Client: My target is tRNA (pseudouridine(54)-N(1))-methyltransferase from Euryarchaeota: MREFLIIGSKARTEKFSLNDLPGAGRIDILCRCVSSAFFLSHDIRRDVNVYLLLLGPPDPPKVLKIVGKEVKYMPPDERGIAGLIRKALEIKADKNWKKSTPGIYVAKKGLEELLDEVASDVYYLREDGEDIRKLKDNNALFVLGDHEGVPEELEEIVLRKAKKIIGIPTKSLMAEHCITIVHYELDRKQLNS

The starting binder is this nanobody: QVQLVESGGGLVQPGGSLRLSCAASGFTLSDYAMTWVRQAPGKGPEWIADILRSGTTYRDDSTKGRFTISRDNAKNTLYLQMTSLKPEDTALYYCTARNGGGFAGPGSYPYRGPGTQVTVSS

Predicted starting complex, target first:
């Protein structure tokens, strides 16, 4: 099981316009992360979950959970994914996971509560982390930030909860590209086993 | 204008101790999360420790108990106290200042020093 948690520091927590995703607290980045996490050229990764932590106005925090095993109608494009996120945000969320479209859930949860309930080991993706090629864990949740990174108050939570800081050591990469490289490095280990 | 400069490296025997310094100029060190990182030849960076703006510290398990990060705000200086040094600790040690973390956008590591070499050898 591979899980990804993307922290959207300014991502809107209610309905937003599909015509200005960057203006919705950079929902465009979160959509690209979802696409990179799930889509192959002719298939969807069913062994993947994505959590989107939305911390922007007007009603933070909210978490969207996207379950690869359950999704049916998710398209690979940014606008189509944004449409599903927006639909989930129409649900009046509480502390319980509420189902939107197949495989997509929403809850009012903060970062620490979310990390405490996941079964996977938590890894923090950061440039100065240990090379992901050394990672041997088959049940991992990778924490990433958006264009603003992980704000310090939230980073303190991640540092307490993470089993290890993991790096992709070459260059500073955009969040969606980090996800692609995580998949590549973990997939190639499976080929070599 | 804005600088981080590491010092205190050198050649040391196994079991020895060193204190590394990272002096900041042109900005207030305590306004940033600070990190010590090391890099051995031919290897990627290896995180050692963070000190957050709050003063809370986090350390990698591999050096836990041997390496301690601290800062002196009056001197605008970050420290790494290293004890029980081993040959595998041989690396270039450098500090960074950042306003957050992770693989995201410009400014994750806005300032970095050139580093100071630590060599642990008989």
């Amino acid at each position: 099981m591979r899980e990804f948690l993307i922290i959207g520091s300014k991502a809107r927590t209610e309905k937003f316009s599909l015509n200005d995703l960057p203006g919705a607290g950079r929902i465009d980045i979160l959509c690209r992360c979802v696409s990179s996490a799930f889509f192959l050229s002719h298939d969807i990764r069913r062994d993947v979950n994505v959590y989107l932590l939305l911390l922007g106005p007007p009603d933070p925090p909210k978490v969207l959970k996207i379950v690869g095993k359950e999704v049916k109608y998710m398209p690979p494009d940014e606008r189509g994914i944004a449409g599903l996120i927006r639909k989930a945000l129409e649900i009046k969320a509480d502390k319980n996971w509420k189902k939107s479209t197949p495989g997509i859930y929403v809850a009012k949860k903060g970062l620490e509560e979310l990390l405490d309930e996941v079964a996977s080991d938590v890894y923090y993706l950061r440039e100065d982390g240990e090379d992901i090629r050394k990672l041997k864990d088959n049940n991992a949740l990778f924490v990433l930030g958006d264009h603003e990174g992980v704000p310090e108050e939230l980073e303190e939570i991640v540092l307490r909860k993470a089993k290890k800081i993991i790096g992709i050591p070459t260059k500073s990469l955009m969040a969606e590209h980090c996800i692609t490289i995580v998949h590549y490095e973990l997939d190639r280990k499976q080929l070599n086993s | 204008q804005v600088q981080l400069v590491e010092s205190g490296g050198g050649l040391v025997q196994p079991g020895g101790s060193l204190r590394l310094s990272c002096a900041a100029s042109g900005f207030t060190l305590s306004d940033y999360a600070m990190t010590w990182v090391r890099q051995a030849p031919g290897k990627g960076p290896e995180w050692i420790a963070d000190i957050l703006r709050s003063g809370t510290t986090y350390r990698d398990d591999s050096t836990k108990g041997r390496f301690t990060i601290s800062r002196d705000n009056a001197k605008n200086t970050l420290y790494l106290q290293m004890t029980s040094l081993k040959p595998e600790d041989t690396a270039l040690y450098y500090c960074t200042a950042r306003n957050g973390g992770g693989f995201a956008g410009p400014g994750s590591y806005p300032y970095r020093g050139p580093g100071t070499q630590v060599t642990v050898s008989s």

How does it sit on the target?

Consultant: All structures and binding outcomes here are computed from modelled interfaces, not measured. Numbering is sequential along each chain, with no antibody scheme.

The binder's CDR3 lays F103 against target L125, I168, C178 and their neighbours, while the backbones of G101 and G102 hydrogen-bond to target V150 and Y124. Binder D50, R53 and R98 form salt bridges with target R126, E152 and E155, respectively. In CDR2, L52 and Y58 rest on the target helix carrying E156 and L159, and framework residues V37, P45 and W47 gather around target D128.

Client: What happens with F103I and Y109R, both in CDR3?

Consultant: Predicted binding is stronger, and this candidate becomes the template, the design that further replacements build on. I103 keeps most of phenylalanine's partners, including target L125, I168 and C178, and adds a main-chain hydrogen bond to L125. Binder A104 also gains contact with target A175. R109 has no lasting partner, whereas the tyrosine touched target E127 and hydrogen-bonded to D128. A smaller, branched side chain at 103 may let the loop settle against the target strand, but neither replacement can be credited alone.

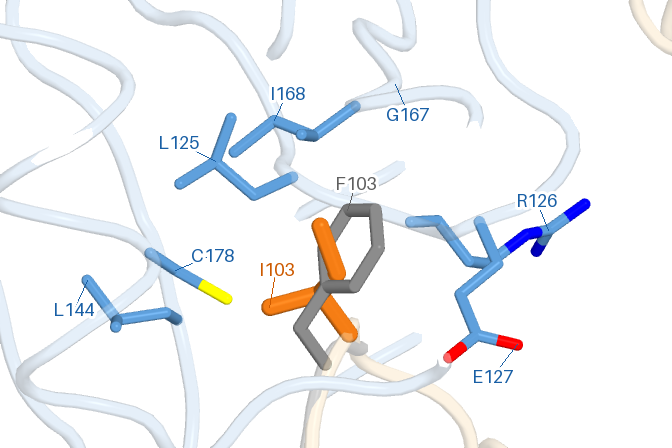
Binder F103I beside target L125, I168 and C178, with the old side chain gray, the new one orange and target residues blue. Only one of the repeated predictions is pictured each time, with dashes for its possible hydrogen bonds; the description keeps to bonds found in a majority of the models.

Client: What about D50G in CDR2 with I103V in CDR3?

Consultant: That candidate scores far below the template. Glycine removes the salt bridge to target R126. Valine keeps the backbone bond to target L125 but, being a carbon shorter, no longer reaches R126, E127 or I168. Binder W47 also loses its backbone bond to target D128. Both replacements withdraw contact from R126, which may matter, though their costs cannot be separated.

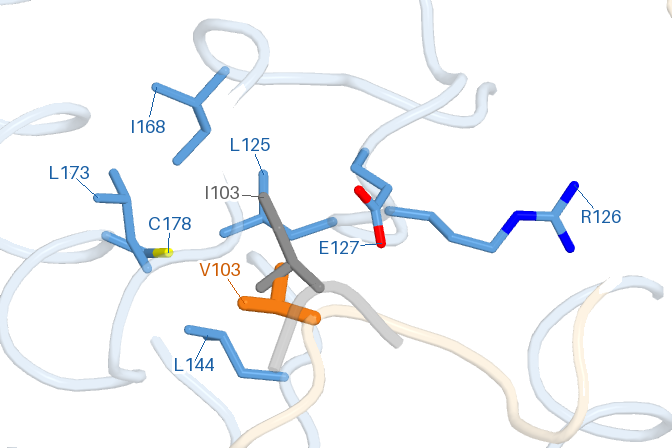
Binder I103V with target L125, R126, E127, I168 and C178.

Client: And G101V with G105L, in CDR3?

Consultant: Predicted affinity decreases sharply. V101 preserves glycine's backbone bond to target V150 and adds contact with P151 and E155. L105 reaches target L144 and C178, where glycine only skimmed the nearby loop. However, binder I103 loses its bond to target L125 and its contact with I168, and A104 leaves target A175. The added bulk seems to win new contacts by displacing more useful ones.

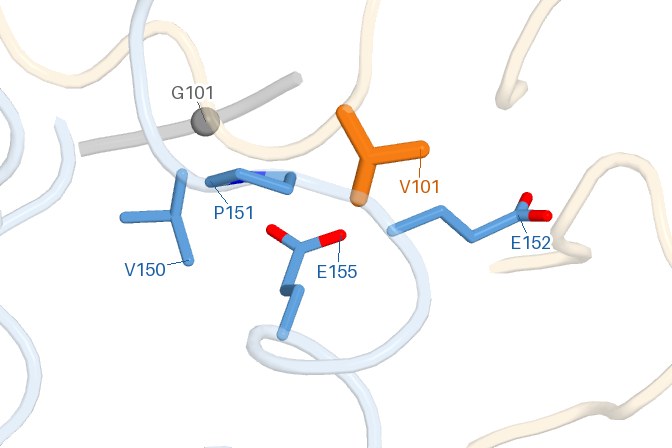
Binder G101V near target V150, P151 and E155, with the old binder laid onto the new pose.

Client: How do A33H in CDR1 and G100M in CDR3 fare?

Consultant: The pair is predicted to bind much worse. Alanine only grazed target E152, and histidine now hydrogen-bonds to E155, but binder R98 loses its salt bridge with E155 and pairs with target D128 instead. Methionine, like the glycine before it, makes little contact. The bond from binder I103 to target L125 also goes. Histidine may be competing with R98 for the same carboxylate, although methionine could contribute too.

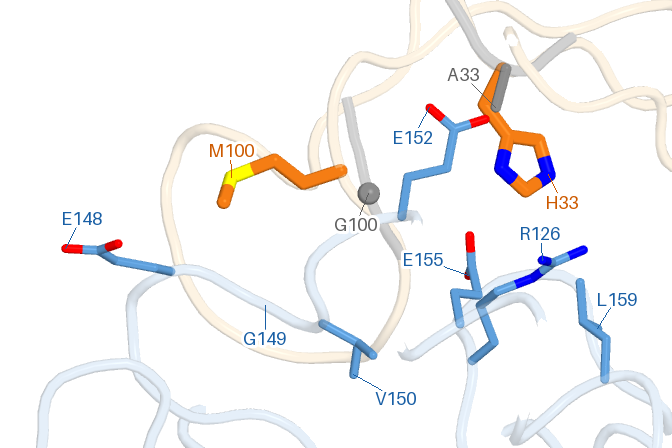
Binder G100M and A33H with target E148, V150, E152 and E155.

Client: What does G102S do on its own?

Consultant: It makes predicted binding much weaker. This CDR3 glycine bonded through its backbone to target Y124, which serine merely brushes. Next door, I103 loses its bond to target L125 and its contact with I168, and new contacts elsewhere in the loop do not compensate. Glycine fits tight spaces and adopts backbone angles that other residues resist, and either property could be needed here.

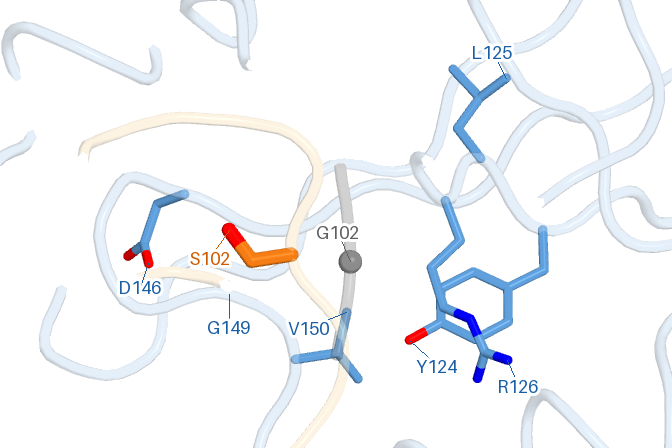
Binder G102S among target Y124, L125, R126 and G149.

Client: Suppose CDR3 takes G100R and I103F.

Consultant: Predicted affinity decreases. Where glycine was scarcely engaged, arginine forms a salt bridge with target E148 and a hydrogen bond to its backbone. Phenylalanine, however, lacks isoleucine's bond to target L125 and its contact with I168, and binder A104 loses target A175. The new charge pair apparently does not offset the altered fit around 103.

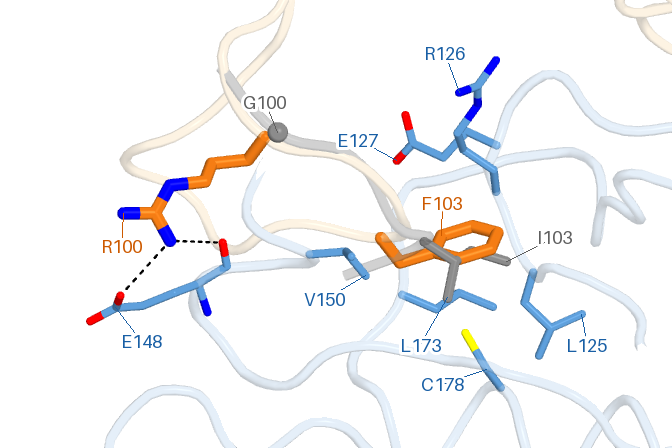
Binder I103F and G100R with target L125, R126, E148 and C178.

Client: How does A104F, further along CDR3, compare?

Consultant: It scores about level with the template, which keeps its alanine. The ring retains contact with target A175 and extends to D146, H147 and M174. There seems to be room for it, but covering this partly polar patch brings no predicted gain.

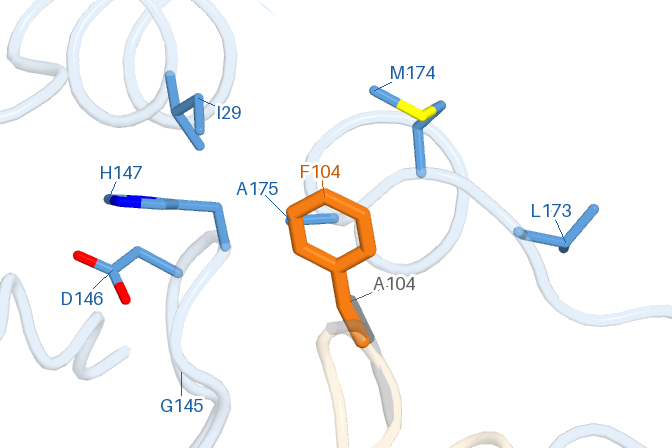
Binder A104F beside target D146, H147, M174 and A175.

Client: And I103F together with A104P?

Consultant: This candidate is predicted to bind worse. Phenylalanine keeps the backbone bond to target L125 this time, but again misses I168. Proline gives up alanine's contact with target A175 and only skirts D146, H147 and L173. Its rigid ring may suit the loop poorly, and the L125 bond alone is evidently not enough.

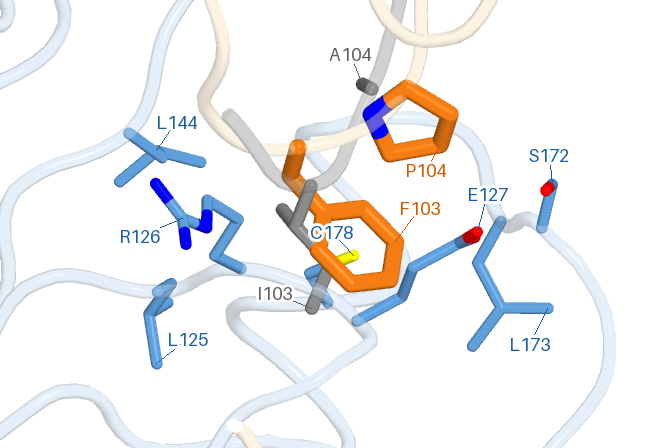
Binder I103F and A104P with target L125, R126, L173 and C178.

Client: What about I103W alone?

Consultant: Predicted binding is weaker. Tryptophan stays against target R126 and E127 but loses L125, I168 and C178, along with the backbone bond. Binder L52 also loses target E152. I infer that the double ring is too large for the hydrophobic recess that isoleucine occupies.

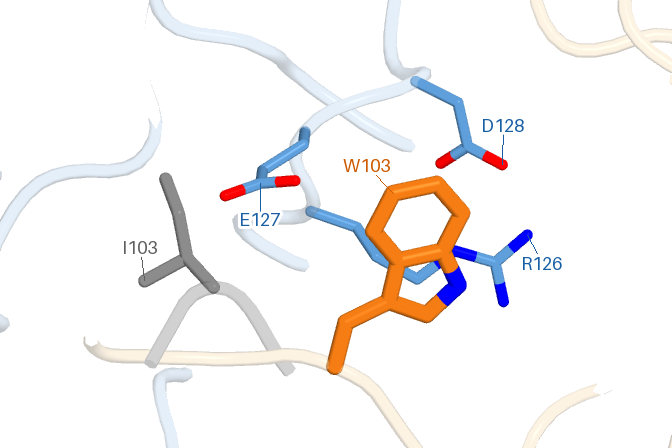
Binder I103W near target R126, E127 and D128, with the old binder laid onto the new pose.

Client: What is the effect of G105H in CDR3?

Consultant: Predicted affinity is essentially unchanged, so the template stays. Histidine rests against target G149, which glycine hardly met, and binder P106 gains contact with target H147. Position 105 can therefore hold a side chain. Unlike the earlier leucine, histidine does not settle against target C178, a partner of binder I103, which may be why it is tolerated.

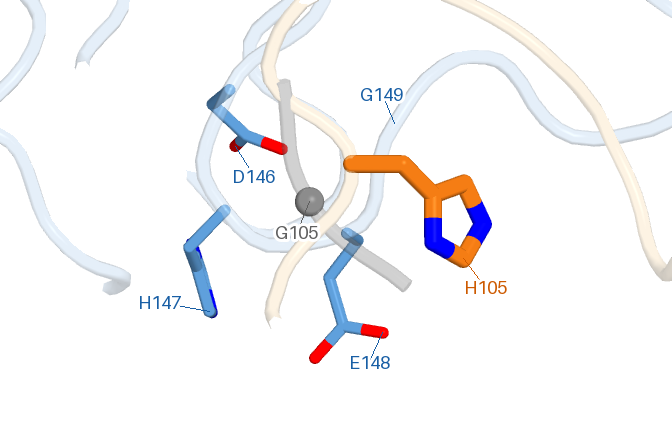
Binder G105H alongside target D146, H147, E148 and G149.

Client: How about G102Y in the same loop?

Consultant: It scores far below the template. The backbone bond to target Y124 disappears, and tyrosine finds only glancing contacts around G145 to V150 and at L173. Binder I103 comes away from target L125 and I168. Since small serine causes a similar disruption, the trouble probably lies in losing glycine itself.

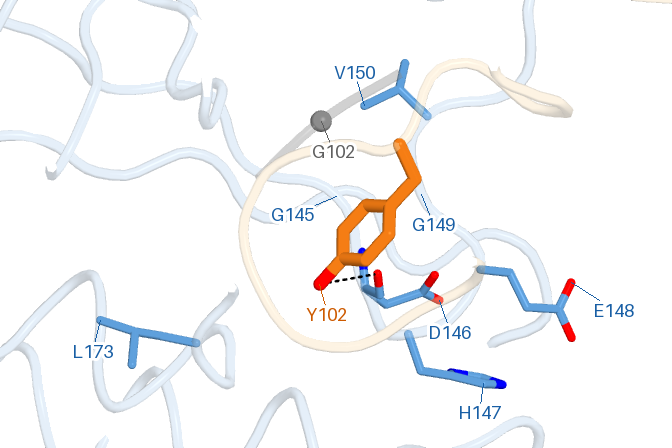
Binder G102Y among target G145, D146, E148, G149, V150 and L173.

Client: What comes of R53Y in CDR2 with S108N in CDR3?

Consultant: Predicted binding is much weaker. Tyrosine still touches target E152, but without arginine's salt bridge or backbone hydrogen bond. Position 108 trades a hydrogen bond with target S172 for one with the backbone of E148. Binder L52, Y58 and D60 also lose contact with target E152, E156 and K164, respectively. Removing a positive charge beside an acidic helix is a plausible cause, though it is not isolated here.

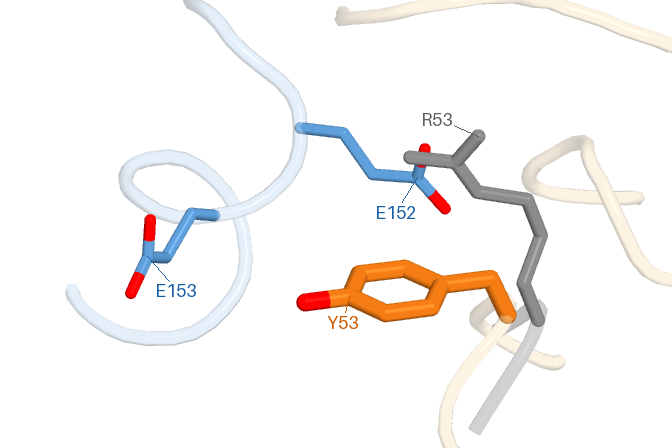
Binder R53Y beside target E152 and E153.

Client: And G102A with A104G, in CDR3?

Consultant: There is a large decrease in predicted affinity. G104 exchanges alanine's contact with target A175 for a backbone bond to L173. A102 loses the bond to target Y124, and I103 again loses its bond to target L125 and its contact with I168. This echoes serine and tyrosine at 102, suggesting that even a methyl group is too much, although A104G may share the cost.

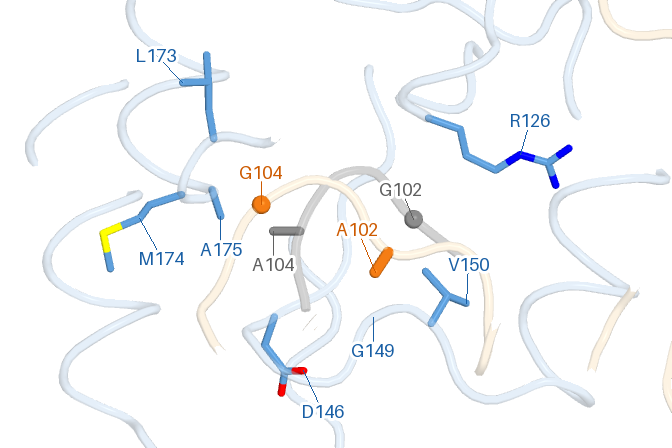
Binder A104G and G102A with target R126, G149, L173 and A175.

Client: What does Y58F do in CDR2?

Consultant: Predicted affinity increases, and this candidate becomes the template. Phenylalanine lies against the same target helix residues as tyrosine, E156, L159 and R160, so the contacts do not explain the gain. Possibly the ring does the useful work against leucine and the carbon portions of the charged side chains, while the hydroxyl costs something to shield from water.

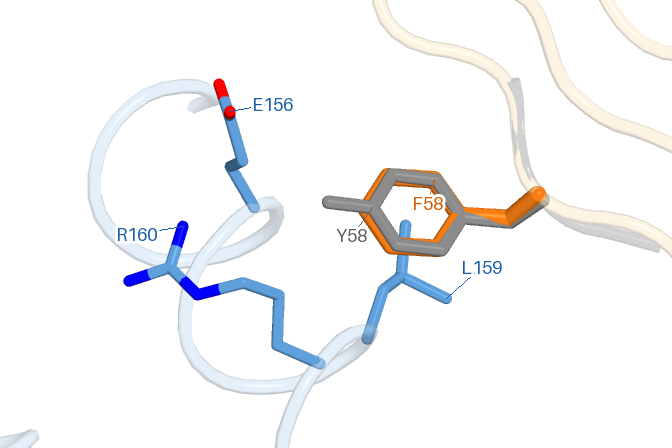
Binder Y58F against target E156, L159 and R160.

Client: What about R98D and I103H in CDR3?

Consultant: The candidate is predicted to bind far worse than the new template. It has no reliably modelled position on the target, so its contacts cannot be read. In the template, R98 pairs with target E155, and I103 sits among target L125, I168 and C178. Aspartate would bring negative charge toward a glutamate, and histidine would put a polar ring in a hydrophobic site, but both explanations are inferences.

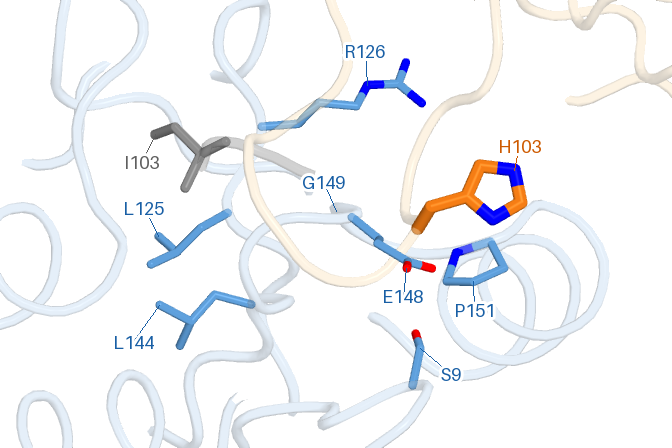
Binder I103H near target L125, R126 and L144, with the variant laid onto the earlier design's pose.

Client: Which design ranks highest overall?

Consultant: The one carrying Y58F, F103I and Y109R. It is predicted to bind far better than the start, and its interface is modelled with confidence. Its sequence is: QVQLVESGGGLVQPGGSLRLSCAASGFTLSDYAMTWVRQAPGKGPEWIADILRSGTTFRDDSTKGRFTISRDNAKNTLYLQMTSLKPEDTALYYCTARNGGGIAGPGSRPYRGPGTQVTVSS

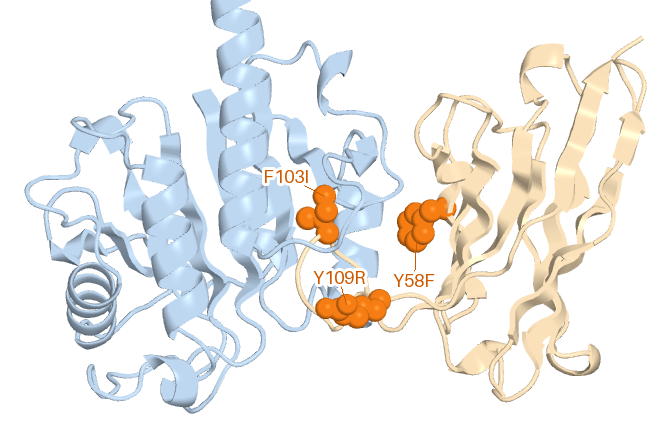
The whole final complex, with the target pale blue, the binder pale orange and the side chains that differ from the start as orange spheres.

Client: So what does this target want from a binder?

Consultant: The predictions favor a close-fitting CDR3 whose backbone at 101, 102 and 103 bonds to target V150, Y124 and L125. That fit appears to need glycine at 102 and a medium-sized hydrophobic side chain at 103, with isoleucine reaching target L125, I168 and C178. Against the target helix, they favor phenylalanine over tyrosine at binder 58. The leading designs also keep W47 against target D128, and the charges of D50, R53 and R98 opposite target R126, E152 and E155, though none of those is tested alone. Binder 104 accepts phenylalanine and 105 histidine, without predicted benefit.

The things to avoid are a side chain at 102, a bulky ring at 103, and combinations that break those salt bridges or add peripheral contacts while pulling I103 out of place.